# Mutating a minibinder against a YCII-related protein

The target is a YCII-related domain-containing protein from Actinomycetes.

Target sequence: MSHFAVELVYGPDRARLEEVRPAHREYAKRLAEEGVLLAGGPWADDSGAMLVYSATDVDELRGVLDADPYTPAGVIEKVTIREWTPRTGQWL

Starting binder sequence: SRPLSISQAAYTWYRAGKEAEEGGVDDPEVQAMIAELKESVRLSPRQRELMEILREAWKGEPAFRRVAELALER

Nothing here is measured: every structure and every effect on binding is a prediction.

(1) Binding to the target under S7Y/E49D is predicted to be greatly impaired. In the starting binder, S7 on helix 1 rests against target E60, and E49 on helix 3 forms a salt bridge with target R30. The candidate has no reliable bound model, so its new contacts are unknown. Tyrosine may be too bulky for the serine's place, and aspartate, one carbon shorter than glutamate, may struggle to reach the arginine.

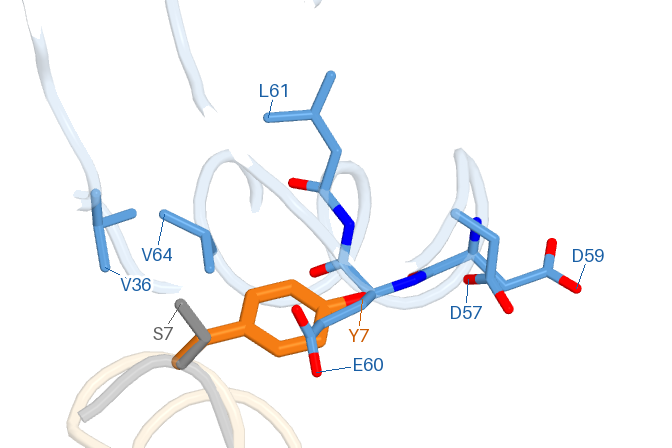
S7Y overlaid on the earlier design's pose, with the old side chain gray, the new one orange, and target residues including V36, E60 and V64 blue. Throughout, dashed lines are the polar contacts of just the one model drawn; a bond that most other predictions lack is treated as absent in the text.

(2) Candidate Y14M/E49Q/L50F has a strongly unfavorable predicted effect on binding. Binder Y14, on helix 1, lies against target D66, and binder L50, on helix 3, against target Y27. The mutations remove a ring from the first contact, add one to the second and neutralize the partner of target R30. The resulting complex is too uncertain to show which matters.

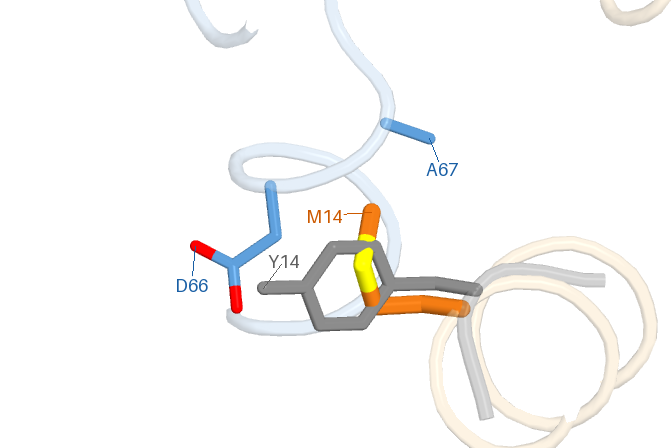
Y14M beside target D66 and A67.

(3) The prediction for R46N/E49W/I53L is much weaker binding. On helix 3, binder R46 pairs with target E34, while binder I53 touches target E26 and Y27. No dependable placement emerges, but asparagine and tryptophan are uncharged, so neither starting salt bridge can survive. That seems a likelier cause than the conservative change to leucine.

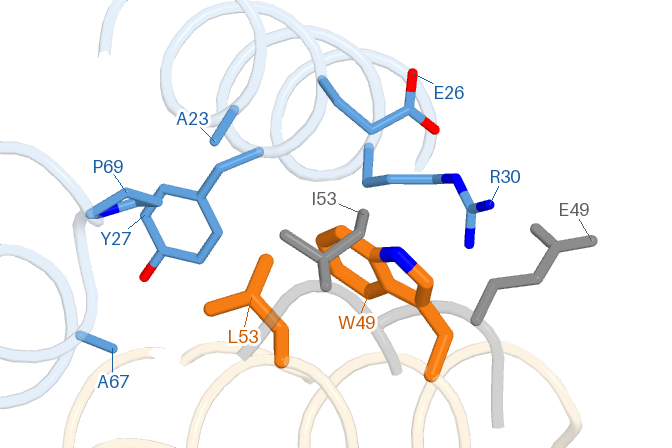
I53L and E49W near target E26, Y27 and R30.

(4) Judged against the best design so far, still the starting one, R46Y/I53E confers sharply diminished predicted binding. Tyrosine removes the positive charge facing target E34, and glutamate puts an acid where isoleucine meets target E26 and Y27. Repulsion between acids is plausible, though there is no trustworthy structure to check it against.

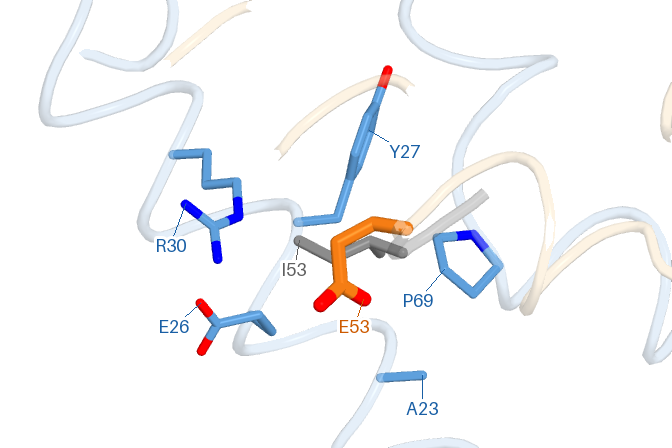
I53E among target A23, E26, Y27, R30 and P69.

(5) Under R46L/L50A/I53Q, binding is expected to be severely impaired. The binder cannot be positioned with confidence, so we reason from the old contacts. Leucine cannot form a salt bridge to target E34, and two hydrophobic neighbors of target Y27 change together, one shrinking and one turning polar. This probably leaves that ring less well covered.

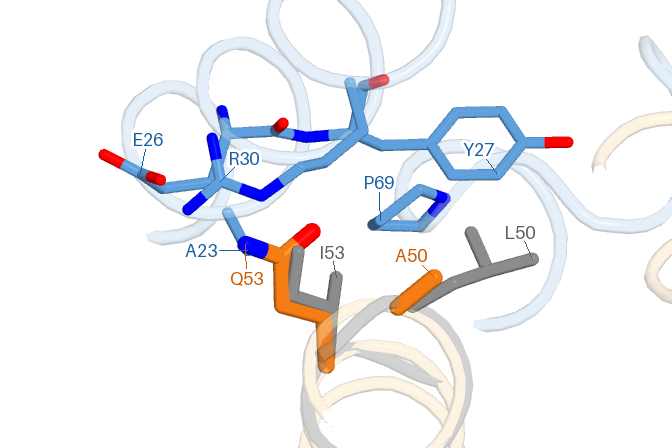
I53Q and L50A overlaid on the earlier design's pose, near target E26, Y27 and R30.

(6) For Y11R/W58Y, the computed effect on binding is highly unfavorable. Binder Y11, on helix 1, contacts target D59 and G63. Binder W58, on helix 3, sits against target A67, T71 and P72 and hydrogen bonds to that alanine's backbone. Tyrosine's smaller ring may cover this patch poorly, but the new arrangement is unresolved, and the arginine could also contribute.

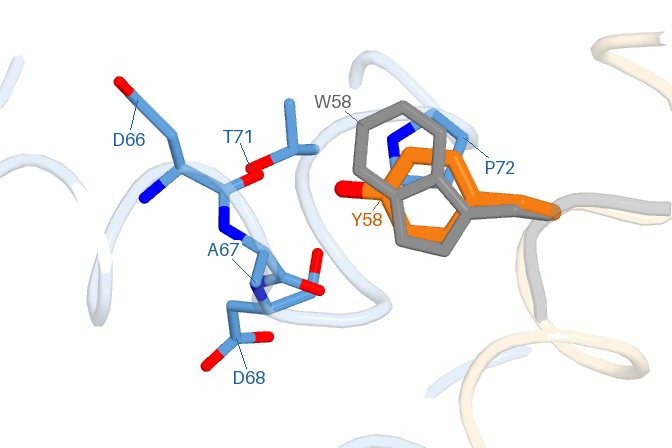
W58Y overlaid on the earlier design's pose, beside target A67, T71 and P72.

(7) The prediction for S7N/A57E is a large loss of binding. Binder A57, on helix 3, meets target P69, a good pairing of a methyl group with a nonpolar ring. Glutamate brings length and charge to that spot, while asparagine adds bulk beside target E60. Either could crowd the interface, although no convincing complex is available to show it.

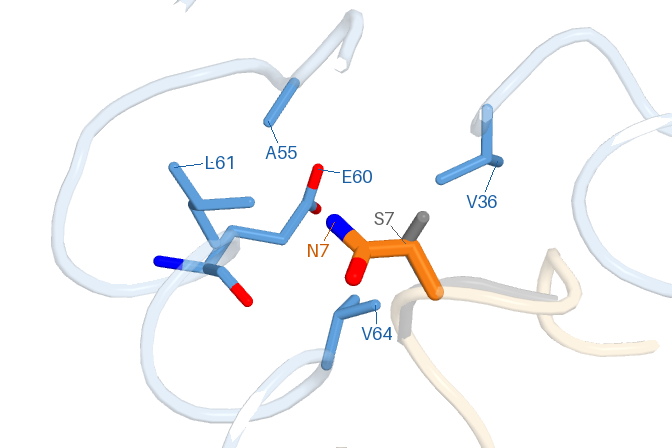
S7N overlaid on the earlier design's pose, near target V36, E60 and V64.

(8) Compared with the best design so far, E49Q/L54E gives diminished predicted binding. Binder Q49 still reaches target R30, but a hydrogen bond replaces the salt bridge. Binder L54, on helix 3, touches target Y27 and A67, whereas its replacement keeps only the alanine. Binder Y11 also loses target G63. A carboxylate probably suits this largely nonpolar patch poorly, and the lost charge pair may add to the cost. The starting design stays.

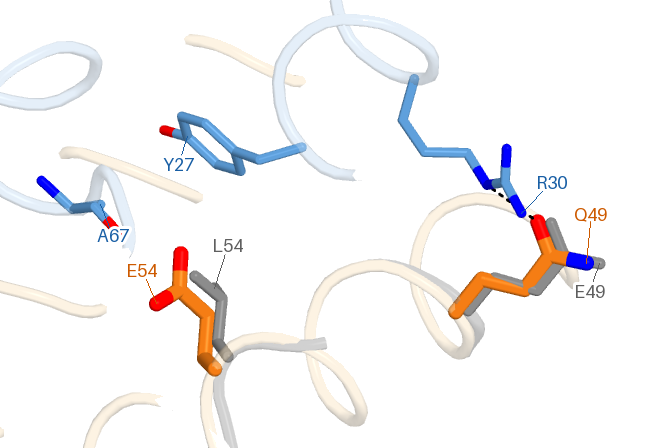
L54E and E49Q with target Y27, R30 and A67.

(9) Binding under A9M/D27S/R46K is predicted to improve. Binder K46 keeps the salt bridge to target E34, so lysine can supply the charge that arginine provides. Binder positions 9, on helix 1, and 27, in a loop, have no consistent contact with the target before or after. The contacts therefore do not explain the gain. All three mutations are carried forward.

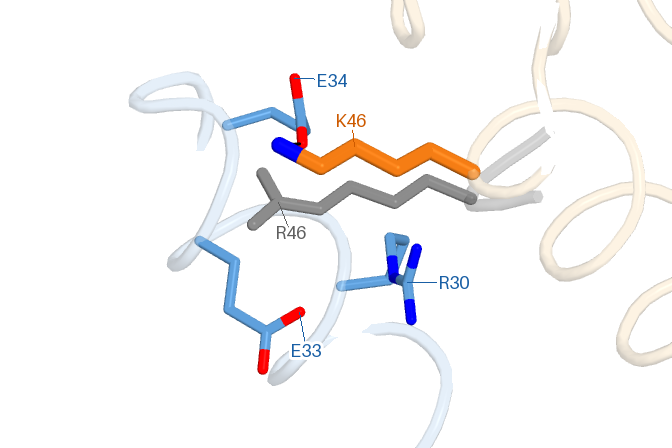
R46K with target R30, E33 and E34.

(10) Candidate I6M/S7W is computed to be very unfavorable for binding. In the updated binder, these helix 1 neighbors touch target E34 and E60, respectively. Methionine replaces a branched side chain with a flexible one, and tryptophan demands far more room than serine. Crowding is a reasonable guess, as in candidate 1, but the bound geometry is uncertain.

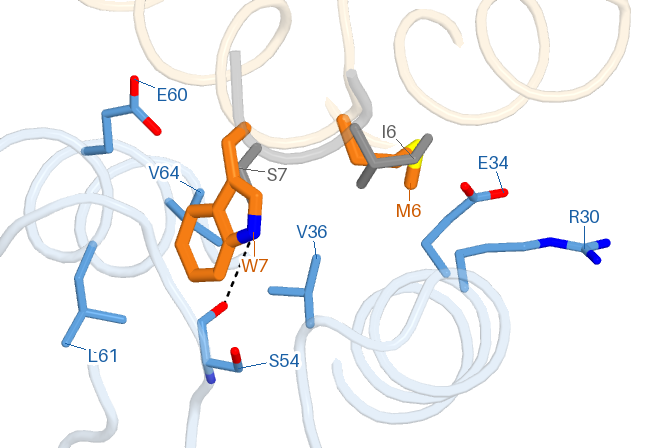
S7W and I6M near target E34, V36, E60 and V64.

(11) The prediction for S7A/Q47N is stronger binding. Binder A7 keeps the contact with target E60 and adds target V36, and binder Y11 now reaches target E60 too. Dropping serine's hydroxyl may let this small side chain settle against the nonpolar valine. Binder position 47, on helix 3, makes no lasting target contact in either form, though an indirect contribution remains possible. Both mutations join the best design so far.

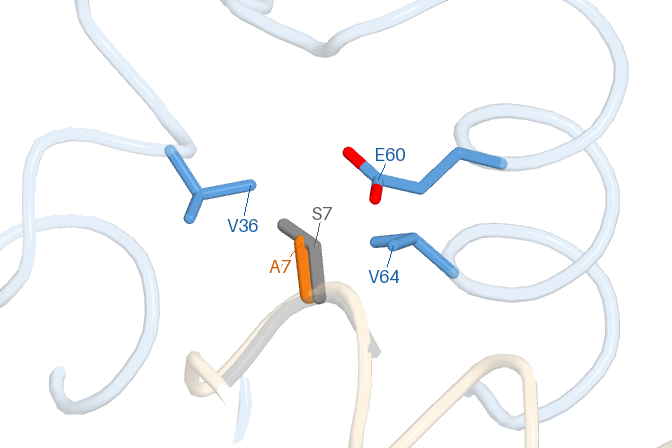
S7A with target V36, E60 and V64.

(12) Judged against the best design so far, I6L/W58Y confers much poorer predicted binding. Leucine shifts the branch point of the side chain touching target E34, and tyrosine shrinks the ring lying on target A67, T71 and P72. The new contacts cannot be assigned reliably. Suspicion falls on W58Y, shared with candidate 6, but neither candidate tests it alone.

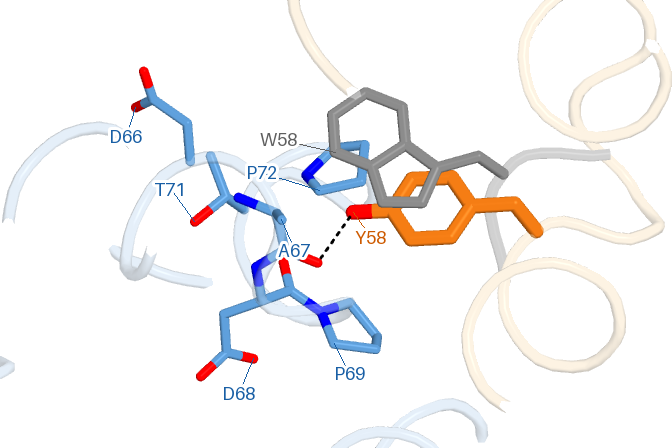
W58Y near target A67, P69, T71 and P72.

(13) With Y14T/A57M/W58N, modelled binding is heavily impaired. Two aromatic side chains, one on target D66 and one on the patch around target A67, become small and polar, while the alanine facing target P69 becomes much longer. The candidate has no well-defined position on the target. It plausibly loses packing surface in two places and adds unwanted bulk in another.

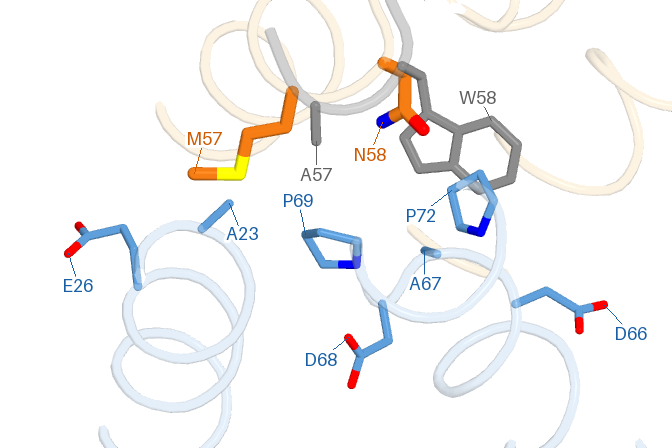
W58N and A57M near target A67, P69 and P72.

(14) For A7V/K46I, the expected effect on binding is strongly unfavorable. Binder V7 retains target V36 and E60 and adds target V64. Binder I6 gains target L31, while binder Y11 loses target E60. Binder K46, which by this stage simply lies against target E34, gives way to an isoleucine that does the same. Added contacts need not mean a better fit: valine may nudge helix 1 out of place, and isoleucine offers no positive charge to the neighboring acid.

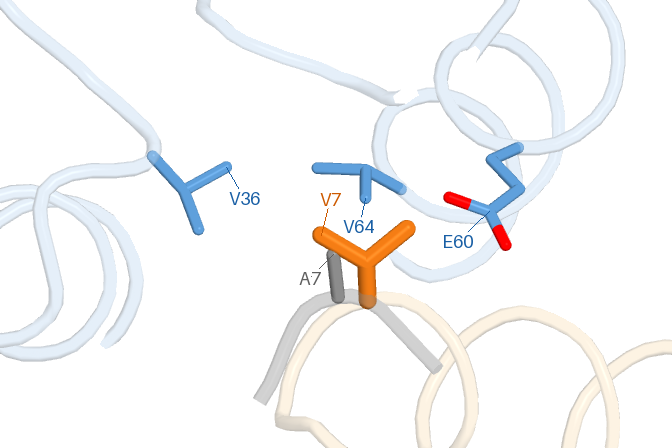
A7V with target V36, E60 and V64.

(15) The prediction for Q8F/E49L/A57V is a steep drop in binding. Binder Q8, on helix 1, only grazes target E60, so phenylalanine may have little to gain there. Leucine cannot keep the salt bridge to target R30, and valine puts a branched side chain against target P69. Without a credible bound structure, these remain possible explanations only.

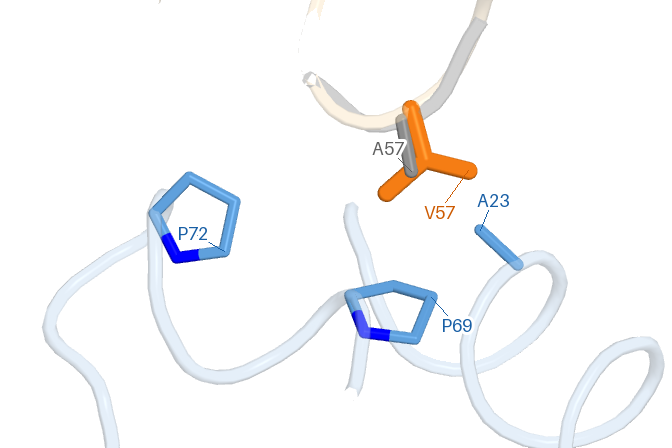
A57V overlaid on the earlier design's pose, with target A23, P69 and P72.

(16) Relative to the best design so far, Y11R/W58Y gives greatly diminished predicted binding. This repeats candidate 6 on a newer background, and now the contacts can be read. Binder R11 keeps target D59 and G63 but loses E60. Binder Y58 hydrogen bonds to the backbone of target D66 as well as A67 and still touches P72, but loses T71. Target A67 also gains binder Y14 and loses binder L54. The extra hydrogen bond apparently cannot make up for the altered packing.

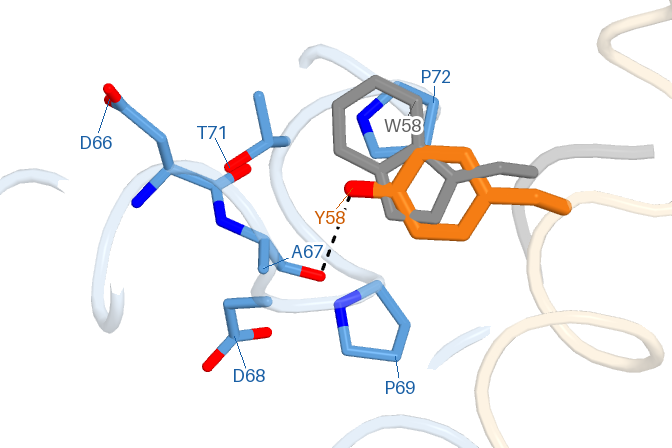
W58Y near target D66, A67, T71 and P72.

(17) Binding under I53L/L54W is predicted to improve. Binder L53 keeps target E26 and Y27, gives up R30 and reaches A23 and P69. Binder W54 preserves leucine's contacts with target Y27 and A67 and adds a hydrogen bond to that alanine's backbone. Tryptophan may suit this site because it combines a broad nonpolar face with a hydrogen bond donor. Elsewhere, binder I6 gains target L31, binder W58 gains target D68, and binder K46 makes a backbone hydrogen bond with target R30. Binder A7, A10 and Y11 lose target V36, V64 and D59, respectively. Both mutations are kept, and their contributions cannot be separated.

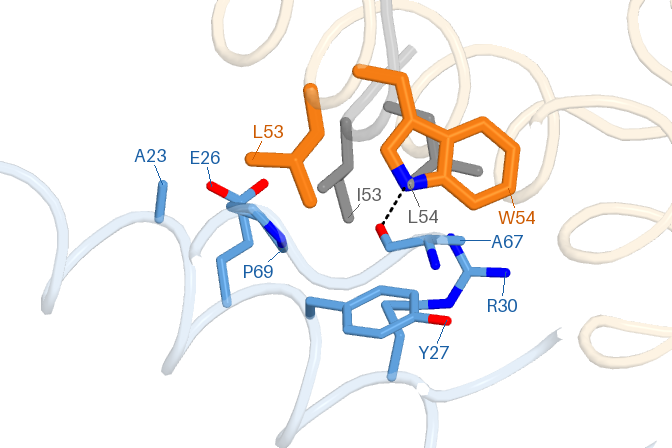
I53L and L54W among target A23, E26, Y27, R30, A67 and P69.

Candidate 17 is the best design overall. It carries S7A/A9M/D27S/R46K/Q47N/I53L/L54W, has a confidently modelled interface and is predicted to bind far better than the starting design.

Final binder sequence: SRPLSIAQMAYTWYRAGKEAEEGGVDSPEVQAMIAELKESVRLSPKNRELMELWREAWKGEPAFRRVAELALER

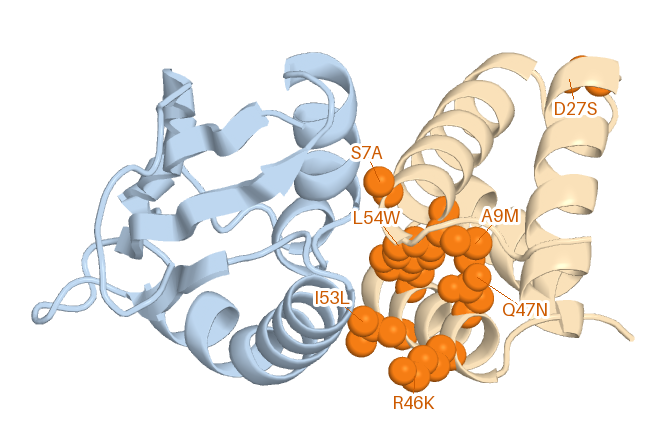
The whole final complex, with the target pale blue, the binder pale orange and the side chains that differ from the start as orange spheres.

Against this target, the predictions favor an interface carried mainly by nonpolar and aromatic side chains on binder helix 3. Binder L50, L53 and W54 gather around target Y27, and binder W54 and W58 cover target A67, with W58 extending to target D68, T71 and P72. A small alanine suits binder position 57, opposite target P69. At binder position 46, near target R30 and E34, a long, positively charged side chain is preferred. Helix 1 supports this with I6 against target R30, L31 and E34, a small A7 against target E60, and an aromatic Y14 against target D66.

The predictions disfavor candidates that enlarge binder position 7 or 57, put an acid at 53 or 54, remove the charge at 46, or replace I6, Y14, L50 or W58. Candidates that replace binder Y11 or E49 also fare worse, although neither residue is among the final contacts. Every candidate changes several residues at once, so each preference is an inference from combinations of mutations.